The starting design is a nanobody directed at a YlxR family protein from Chloroflexota. Its structures are computed rather than measured, and each effect on binding is a call based on how a structure prediction model judges the interface.

Target sequence: MRTSSRPAAGGRPRPQRTCVACRQEADQSSLVRIVRTAEGRVQVDERGKAAGRGAYLHPSAACWQRGVAGPLQGALRVTLEESDREALRAYAGRFTAPGADGHTDGDIEASV

Starting nanobody: QVQLVESGGGLVQAGDSLRLSCAASGRTDDIILLGWFRQAPGKERERVASISVSDGETDYADSVKGRFTISRDNAKRTLYLQMNTLKPEDTAVYYCAALSSEVKLYWGQGTQVTVSS

This is the structural model for those sequences.
């Protein structure tokens, strides 16, 4: 069974990971890795080298909005506080978030 | 840990340009995203622009695309927002923001931009 939707170049299959939001497989390099560190903190791991339990999301507003609402917490086995969710949504804004749910407007830490 | 201070706001006329600056100090070695947000009275705060630290990729809200440019000067640890062709709808308090890899948002105090017609 092929685990990649793309032809292998150079003879090795590209690593595949499942986006926790949409549950579709994609090349690992096309996904953003989020980890739980040994200290129990959540970290966006842009280089893919951080130690710890990892989960993956497509770099899209839809997948981040959905993933932050629930599946990411389950996949990492952490509790996401609202400040964590708001920060992750702010990160996802670079993916042209729809902005329809208003969650980024309530960043209480930023009301200065 | 990270301190952000905006400057450059003021009162201008429609059609004018203005450049905002955001000076960063403290520990900035784990910042992965920098951005500008704005909030008009009675409205939700909205993202204006962002720039990725690792690859310099920029993103803009549709309402400012083509008129605003985000940039940074790493040597000065300063983030900029060049705002051209300003409209009354751009009137807001503008905030500089920094996001750490540990999912911590840091905010400046904000600078007022007022665009009169």
């Amino acid at each position: 069974m092929r685990t990649s939707s793309r032809p292998a170049a150079g003879g090795r299959p590209r690593p595949q990971r499942t986006c926790v939001a949409c549950r579709q497989e994609a090349d690992q390099s096309s996904l953003v890795r989020i980890v739980r560190t040994a200290e129990g903190r959540v970290q966006v791991d842009e280089r893919g080298k951080a130690a710890g339990r990892g989960a993956y999301l497509h770099p899209s507003a839809a997948c981040w909005q959905r993933g932050v609402a629930g599946p990411l917490q389950g996949a990492l086995r952490v509790t996401l506080e609202e400040s964590d969710r708001e920060a992750l949504r702010a990160y996802a804004g670079r993916f042209t978030a729809p902005g329809a749910d208003g969650h980024t407007d309530g960043d209480i830490e930023a009301s200065v | 840990q990270v301190q952000l201070v905006e400057s450059g706001g003021g009162l201008v006329q429609a059609g004018d340009s203005l450049r905002l600056s955001c000076a960063a100090s403290g520990r900035t070695d784990d910042i992965i995203l920098l951005g500008w947000f704005r909030q008009a009275p009675g409205k939700e705060r909205e993202r204006v622009a962002s720039i990725s630290v690792s690859d310099g990729e920029t993103d803009y809200a549709d309402s400012v695309k083509g008129r605003f440019t985000i940039s940074r000067d790493n040597a000065k640890r300063t983030l900029y927002l060049q705002m051209n062709t300003l409209k009354p709808e751009d009137t807001a308090v503008y905030y500089c923001a920094a996001l750490s890899s540990e999912v911590k948002l840091y905010w400046g105090q904000g600078t007022q931009v007022t665009v009169s017609s």

Residues are numbered sequentially along each chain, not by an antibody scheme. The nanobody sits across a strand and a helical stretch of the target. In the binder's CDR3, S101 makes a backbone hydrogen bond with target V44, E102 forms a salt bridge with target R41, and V103 nestles between strand and helix. Binder L99 and L105 lie along the helix, while I32 and L33 of CDR1 meet target Y91. From CDR2, S54 hydrogen bonds to target E46, and E57 and D59 reach target R94. Framework residue R47 hydrogen bonds to the backbone of target G93.

Each candidate makes one substitution in the binder and is compared with the parent, the best design up to that point.

How should a candidate with L to K at position 99, in CDR3, rank against the parent in binding the target?

Prediction: Far below it. The leucine rests on target A87 and Y91, whereas the lysine candidate has no reliable placement on the target. A charged amine is probably costly to bury against a methyl group and an aromatic ring.

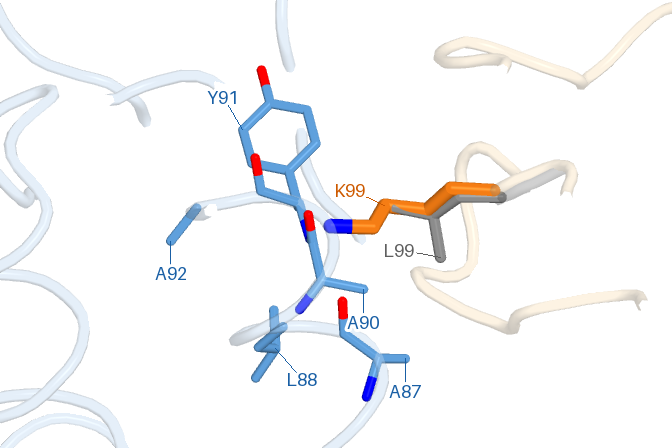
L to K at position 99, laid onto the parent's pose near target A87 and Y91, with the old side chain gray, the new one orange and target residues blue. These views use one predicted model apiece and draw its polar contacts as dashes; the text follows the consensus of the predictions, so the two can differ.

Might L to M at position 105, in CDR3, be expected to weaken binding?

Prediction: No; binding should be similar. Leucine touches target E86, A87 and A90, and methionine keeps only A87. The binder also loses the contact of L33 with target Y91 and the hydrogen bonds from R47 and S54. These losses leave the even result unexplained, though another flexible, nonpolar side chain seems tolerable here. The parent keeps its leucine.

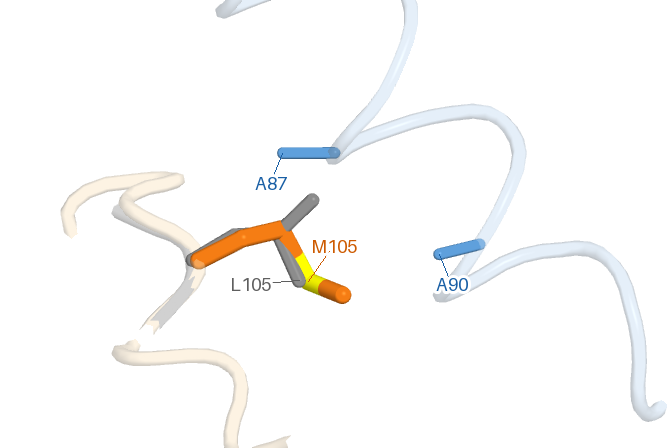
L to M at position 105 beside target A87 and A90, with the parent laid onto the new pose.

Is the candidate with S to T at position 101, in CDR3, worse at binding than the parent?

Prediction: Yes, it is worse. Both residues make the backbone hydrogen bond to target V44, but with threonine the binder sits differently. There may be little room for more than a serine where the two backbones pair.

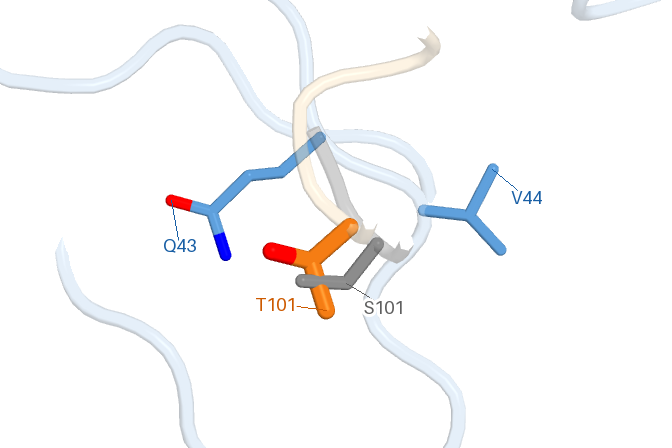
S to T at position 101, with target Q43 and V44.

What is the expected effect on binding of D to N at position 59, in CDR2?

Prediction: Positive. Aspartate only leans on target R94, while asparagine keeps that contact and adds a hydrogen bond to the R94 backbone. An amide can donate a hydrogen bond and a carboxylate cannot, which may explain the gain, even though binder R47 loses its bond to target G93. This candidate becomes the parent.

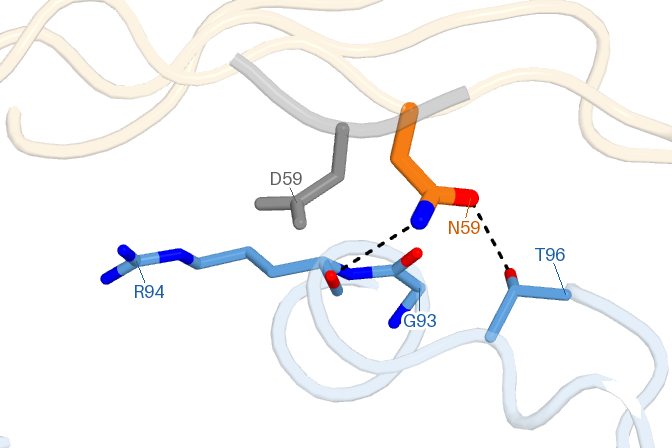
D to N at position 59, with target G93, R94 and T96.

What does L to A at position 33, in CDR1, do to the binder's predicted affinity?

Prediction: Lowers it sharply. In the parent, leucine lies against target Y91 and R94; with alanine, no dependable arrangement of the complex emerges. A methyl group presumably cannot reproduce leucine's fit against the ring and the arginine's long stem.

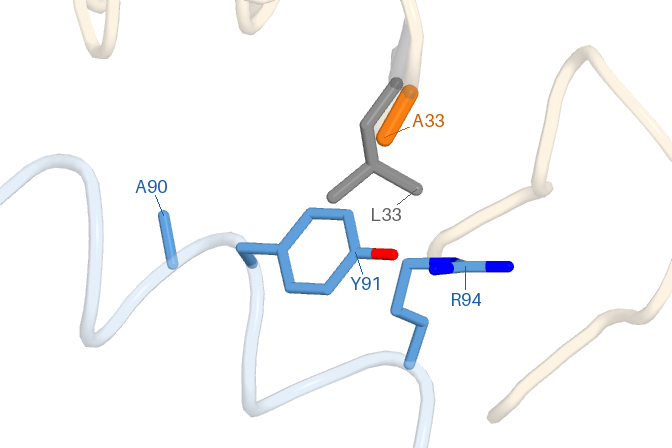
L to A at position 33, with target A90, Y91 and R94.

In what direction, if any, would V to G at position 103, in CDR3, move binding?

Prediction: Steeply downward. Valine bridges target V42 and Q43 on the strand and D84, A87 and L88 on the helix. The glycine candidate finds no convincing position, probably because removing the side chain empties a largely nonpolar hollow and loosens the loop.

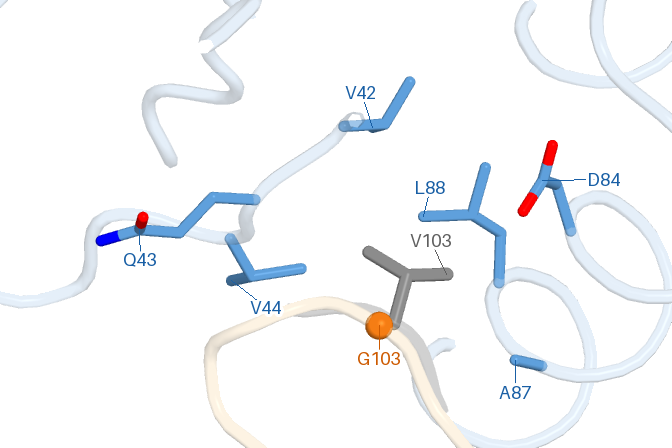
V to G at position 103, laid onto the parent's pose among target V42, Q43, D84, A87 and L88.

Where should L to I at position 33 rank relative to the parent?

Prediction: Far below it. Isoleucine touches target Y91 and R94 just as leucine does, so the contacts do not explain the drop. The two are equal in size but branch at different carbons, which suggests that shape matters here beyond simply being hydrophobic.

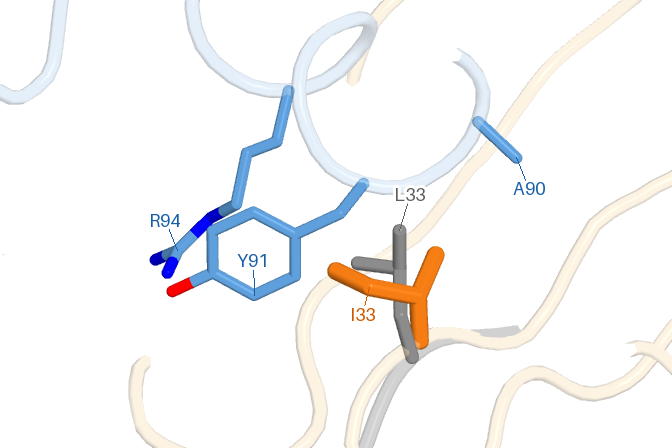
L to I at position 33, with target A90, Y91 and R94.

Might the candidate with L to I at position 99 be expected to bind more poorly?

Prediction: No; it should bind better. The side chain stays on target Y91 and trades A87 for A90, about one turn along the helix. Branching nearer the backbone may let it sit more snugly on this nonpolar patch. Isoleucine joins N59 in the new parent.

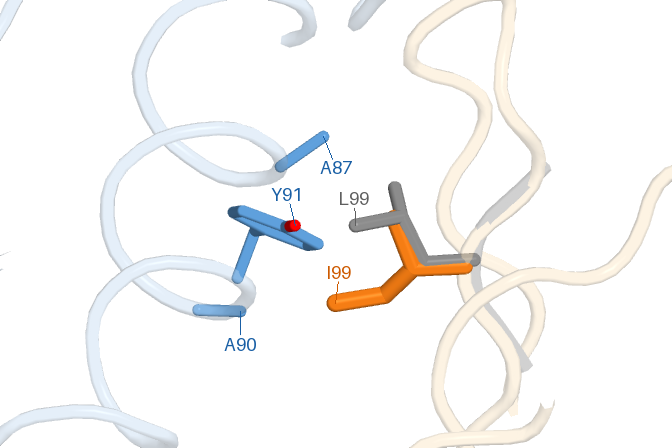
L to I at position 99, with target A87, A90 and Y91.

Is S to D at position 101 worse for binding than the parent's serine?

Prediction: Yes, much worse. Aspartate keeps the backbone bond to target V44 and adds contact with Q43. Binder E102 now presses against target R41, while binder V103 loses touch with target D84. As with threonine, a larger side chain may disturb how the loop sits, and the charge could add to the cost.

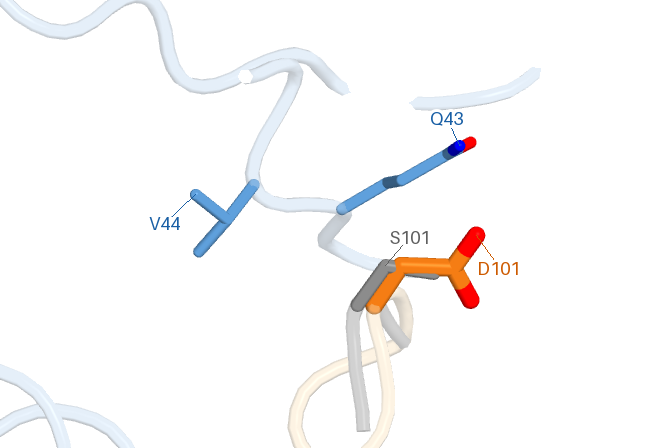
S to D at position 101, with target Q43 and V44.

What verdict describes the likely effect on binding of E to D at position 57, in CDR2?

Prediction: Positive. Glutamate forms a salt bridge with target R94, whereas the shorter aspartate only grazes it, and binder R47 gains contact with target T96. Giving up a salt bridge is no obvious route to improvement, but the shorter side chain may let neighbouring residues settle better. D57 is carried forward with N59 and I99.

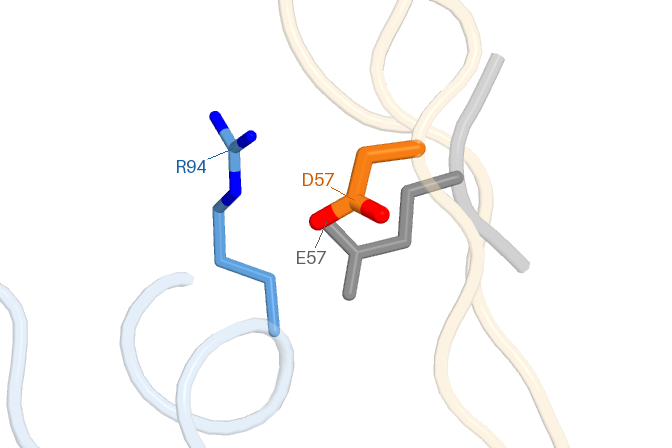
E to D at position 57, with target R94.

What does S to R at position 50, in CDR2, do to the computed affinity?

Prediction: Lowers it greatly. Serine just brushes target R94, and with arginine the binder cannot be placed with confidence. The long, positive side chain probably crowds this spot and repels the target's own arginine.

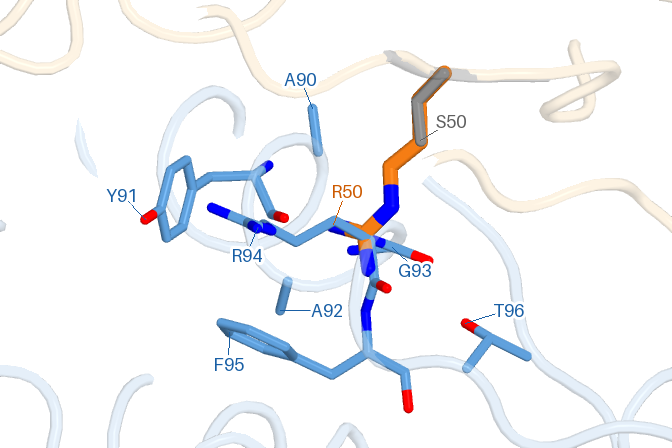
S to R at position 50, laid onto the parent's pose beside target residues A90 through T96.

Which way, if at all, would I to L at position 99 move binding?

Prediction: Downward, by a wide margin. The restored leucine keeps target Y91 but moves from A90 back to A87, and binder R47 loses target T96. The preference for isoleucine thus holds with D57 present too, supporting the idea that its shape suits the helix.

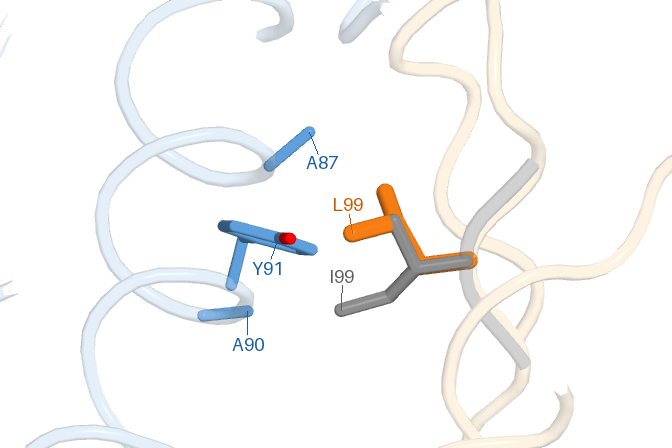
I to L at position 99, with target A87, A90 and Y91.

How should L to D at position 33 rank against the parent in binding?

Prediction: Far below it. Aspartate gives up target Y91 and forms a salt bridge with R94, which also gains a hydrogen bond from the backbone of binder I32. Meanwhile binder D55 loses its own salt bridge to R94, and binder R47 and D62 lose contacts with target T96 and G99, respectively. The new charge pair seems to displace an existing one while sacrificing leucine's fit.

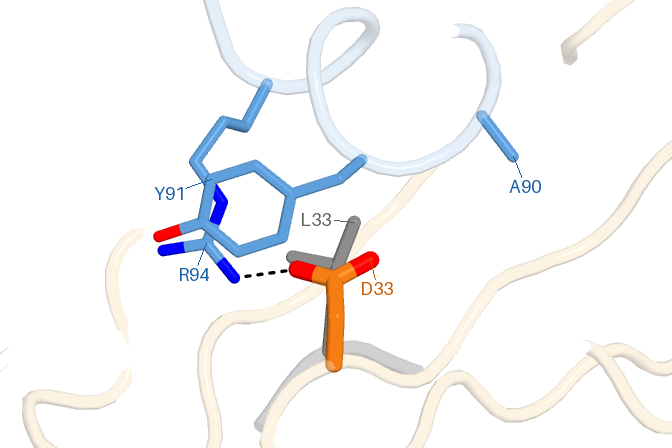
L to D at position 33, with target A90, Y91 and R94.

Might S to D at position 101, made in the parent that now carries D57, be expected to weaken binding?

Prediction: Yes, far poorer binding is expected. Aspartate retains the backbone bond to target V44 and both touches and hydrogen bonds to Q43. Elsewhere, binder D62 loses its bond to the backbone of target G99 and moves away from the like charge of target D101. The added hydrogen bond apparently does not repay the cost of replacing the small serine.

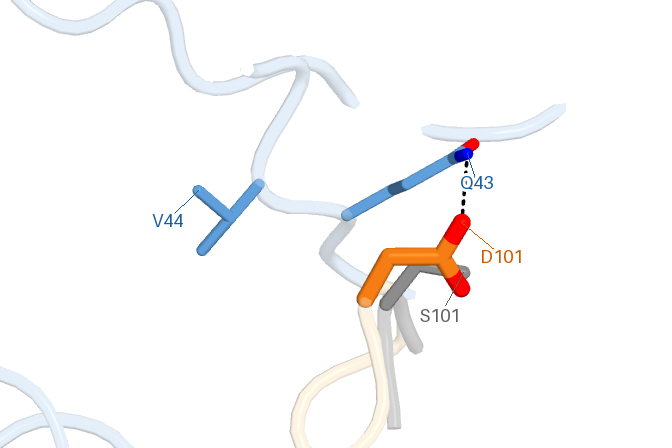
S to D at position 101 in the parent carrying D57, with target Q43 and V44.

Is the candidate with K to Y at position 104, in CDR3, a worse binder than the parent?

Prediction: Yes, by a long way. Lysine sits near target R41, positive beside positive, and tyrosine replaces that with direct packing. However, the binder changes position, its N59 loses a hydrogen bond to the backbone of target T96, and its D62 leaves target D101. The bulky ring may be accommodated at the expense of the wider fit.

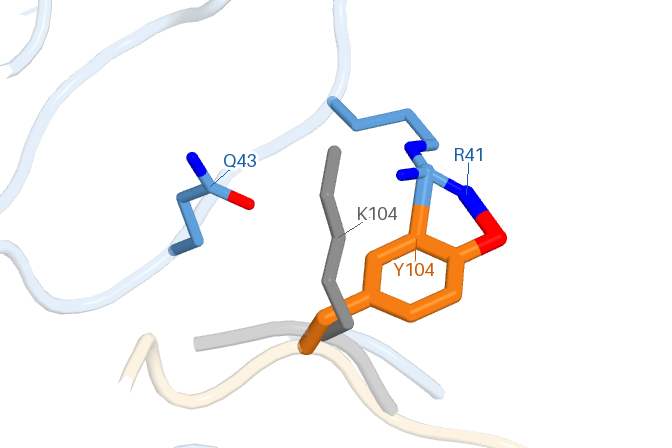
K to Y at position 104 beside target R41 and Q43, with the parent laid onto the new pose.

How is K to S at position 104 expected to affect binding?

Prediction: Negative. Serine removes the like-charge pairing and hardly reaches target R41, and binder D62 again parts from target D101. Both changes look harmless or helpful, so the contacts leave this result unexplained. Since small and large replacements both fall short, lysine may help to shape the loop.

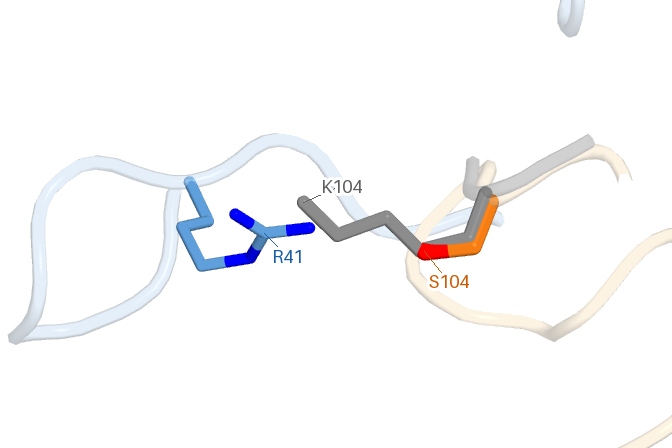
K to S at position 104, with target R41.

What does L to S at position 33 do to the modelled affinity?

Prediction: Lowers it. Serine loses target Y91 and hydrogen bonds to R94. Binder I32 and R47 gain hydrogen bonds to target R94 and T96, respectively, but binder D55 loses its salt bridge and D62 draws away from target D101. The new bonds may soften the loss, which is milder than with alanine, isoleucine or aspartate, yet none of these matches leucine.

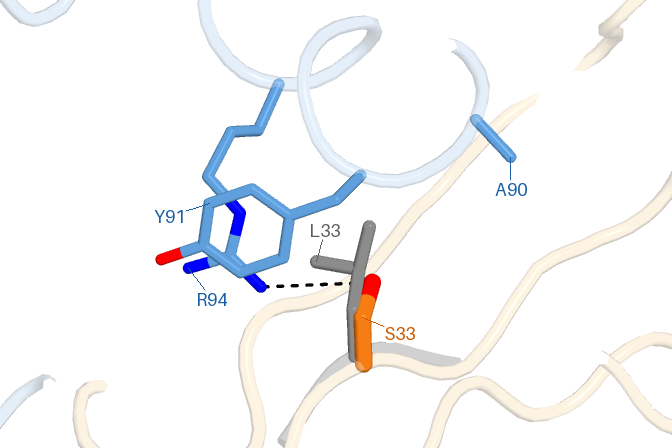
L to S at position 33, with target A90, Y91 and R94.

In what direction, if any, would N to D at position 59 shift binding?

Prediction: Downward. Asparagine hydrogen bonds to the backbone at target R94 and T96, while aspartate merely rests on R94. Binder R47 also loses target T96, and binder D62 loses its bond to target G99 and its closeness to target D101. The reversal supports the inference that the amide helps secure this end of the interface.

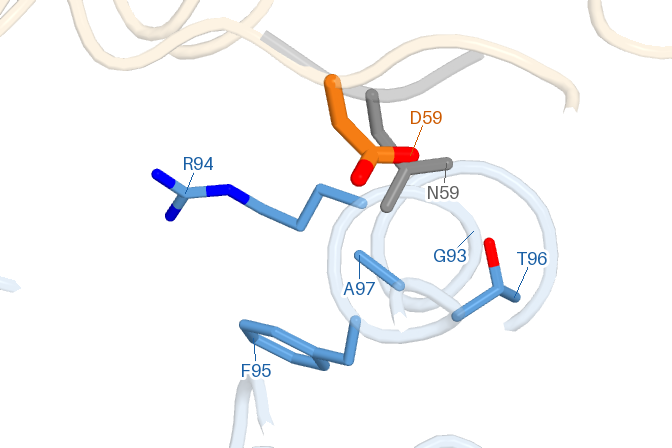
N to D at position 59, with target residues G93 through A97.

The best design overall carries E to D at position 57, D to N at position 59 and L to I at position 99. It is predicted to bind far better than the starting design, and its interface is modelled with confidence.

Final nanobody: QVQLVESGGGLVQAGDSLRLSCAASGRTDDIILLGWFRQAPGKERERVASISVSDGDTNYADSVKGRFTISRDNAKRTLYLQMNTLKPEDTAVYYCAAISSEVKLYWGQGTQVTVSS

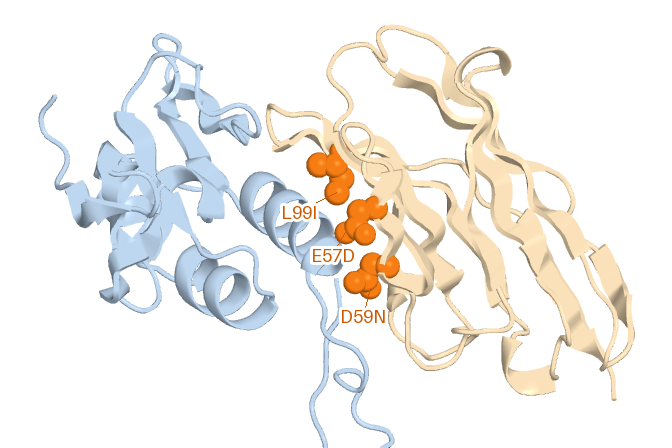
The whole final complex, with the target pale blue, the binder pale orange and the side chains that differ from the start as orange spheres.

For this target, the predictions favor closely fitted nonpolar side chains around A87, L88, A90 and Y91. In the binder, that means leucine at 33, isoleucine at 99 and valine at 103, supported by I32 and by leucine or methionine at 105. Along the target's strand, they favor a small serine at binder position 101 for backbone pairing with V44. Near target R41, binder E102 supplies an untested salt bridge, and K104 is preferred despite its like charge.

Around target R94, the favored binder residues are asparagine at 59 for backbone hydrogen bonds, the shorter aspartate at 57 and serine rather than arginine at 50, with D55 providing the salt bridge. Framework residues R47 and D62 extend the modelled interface to the target loop from T96 to D101, though neither is varied.

The predictions argue against charge at binder positions 33 and 99, removing the side chain at 103, and added bulk at 50 or 101. They also warn against treating leucine and isoleucine as interchangeable, or accepting a new salt bridge or hydrogen bond at the cost of the surrounding fit.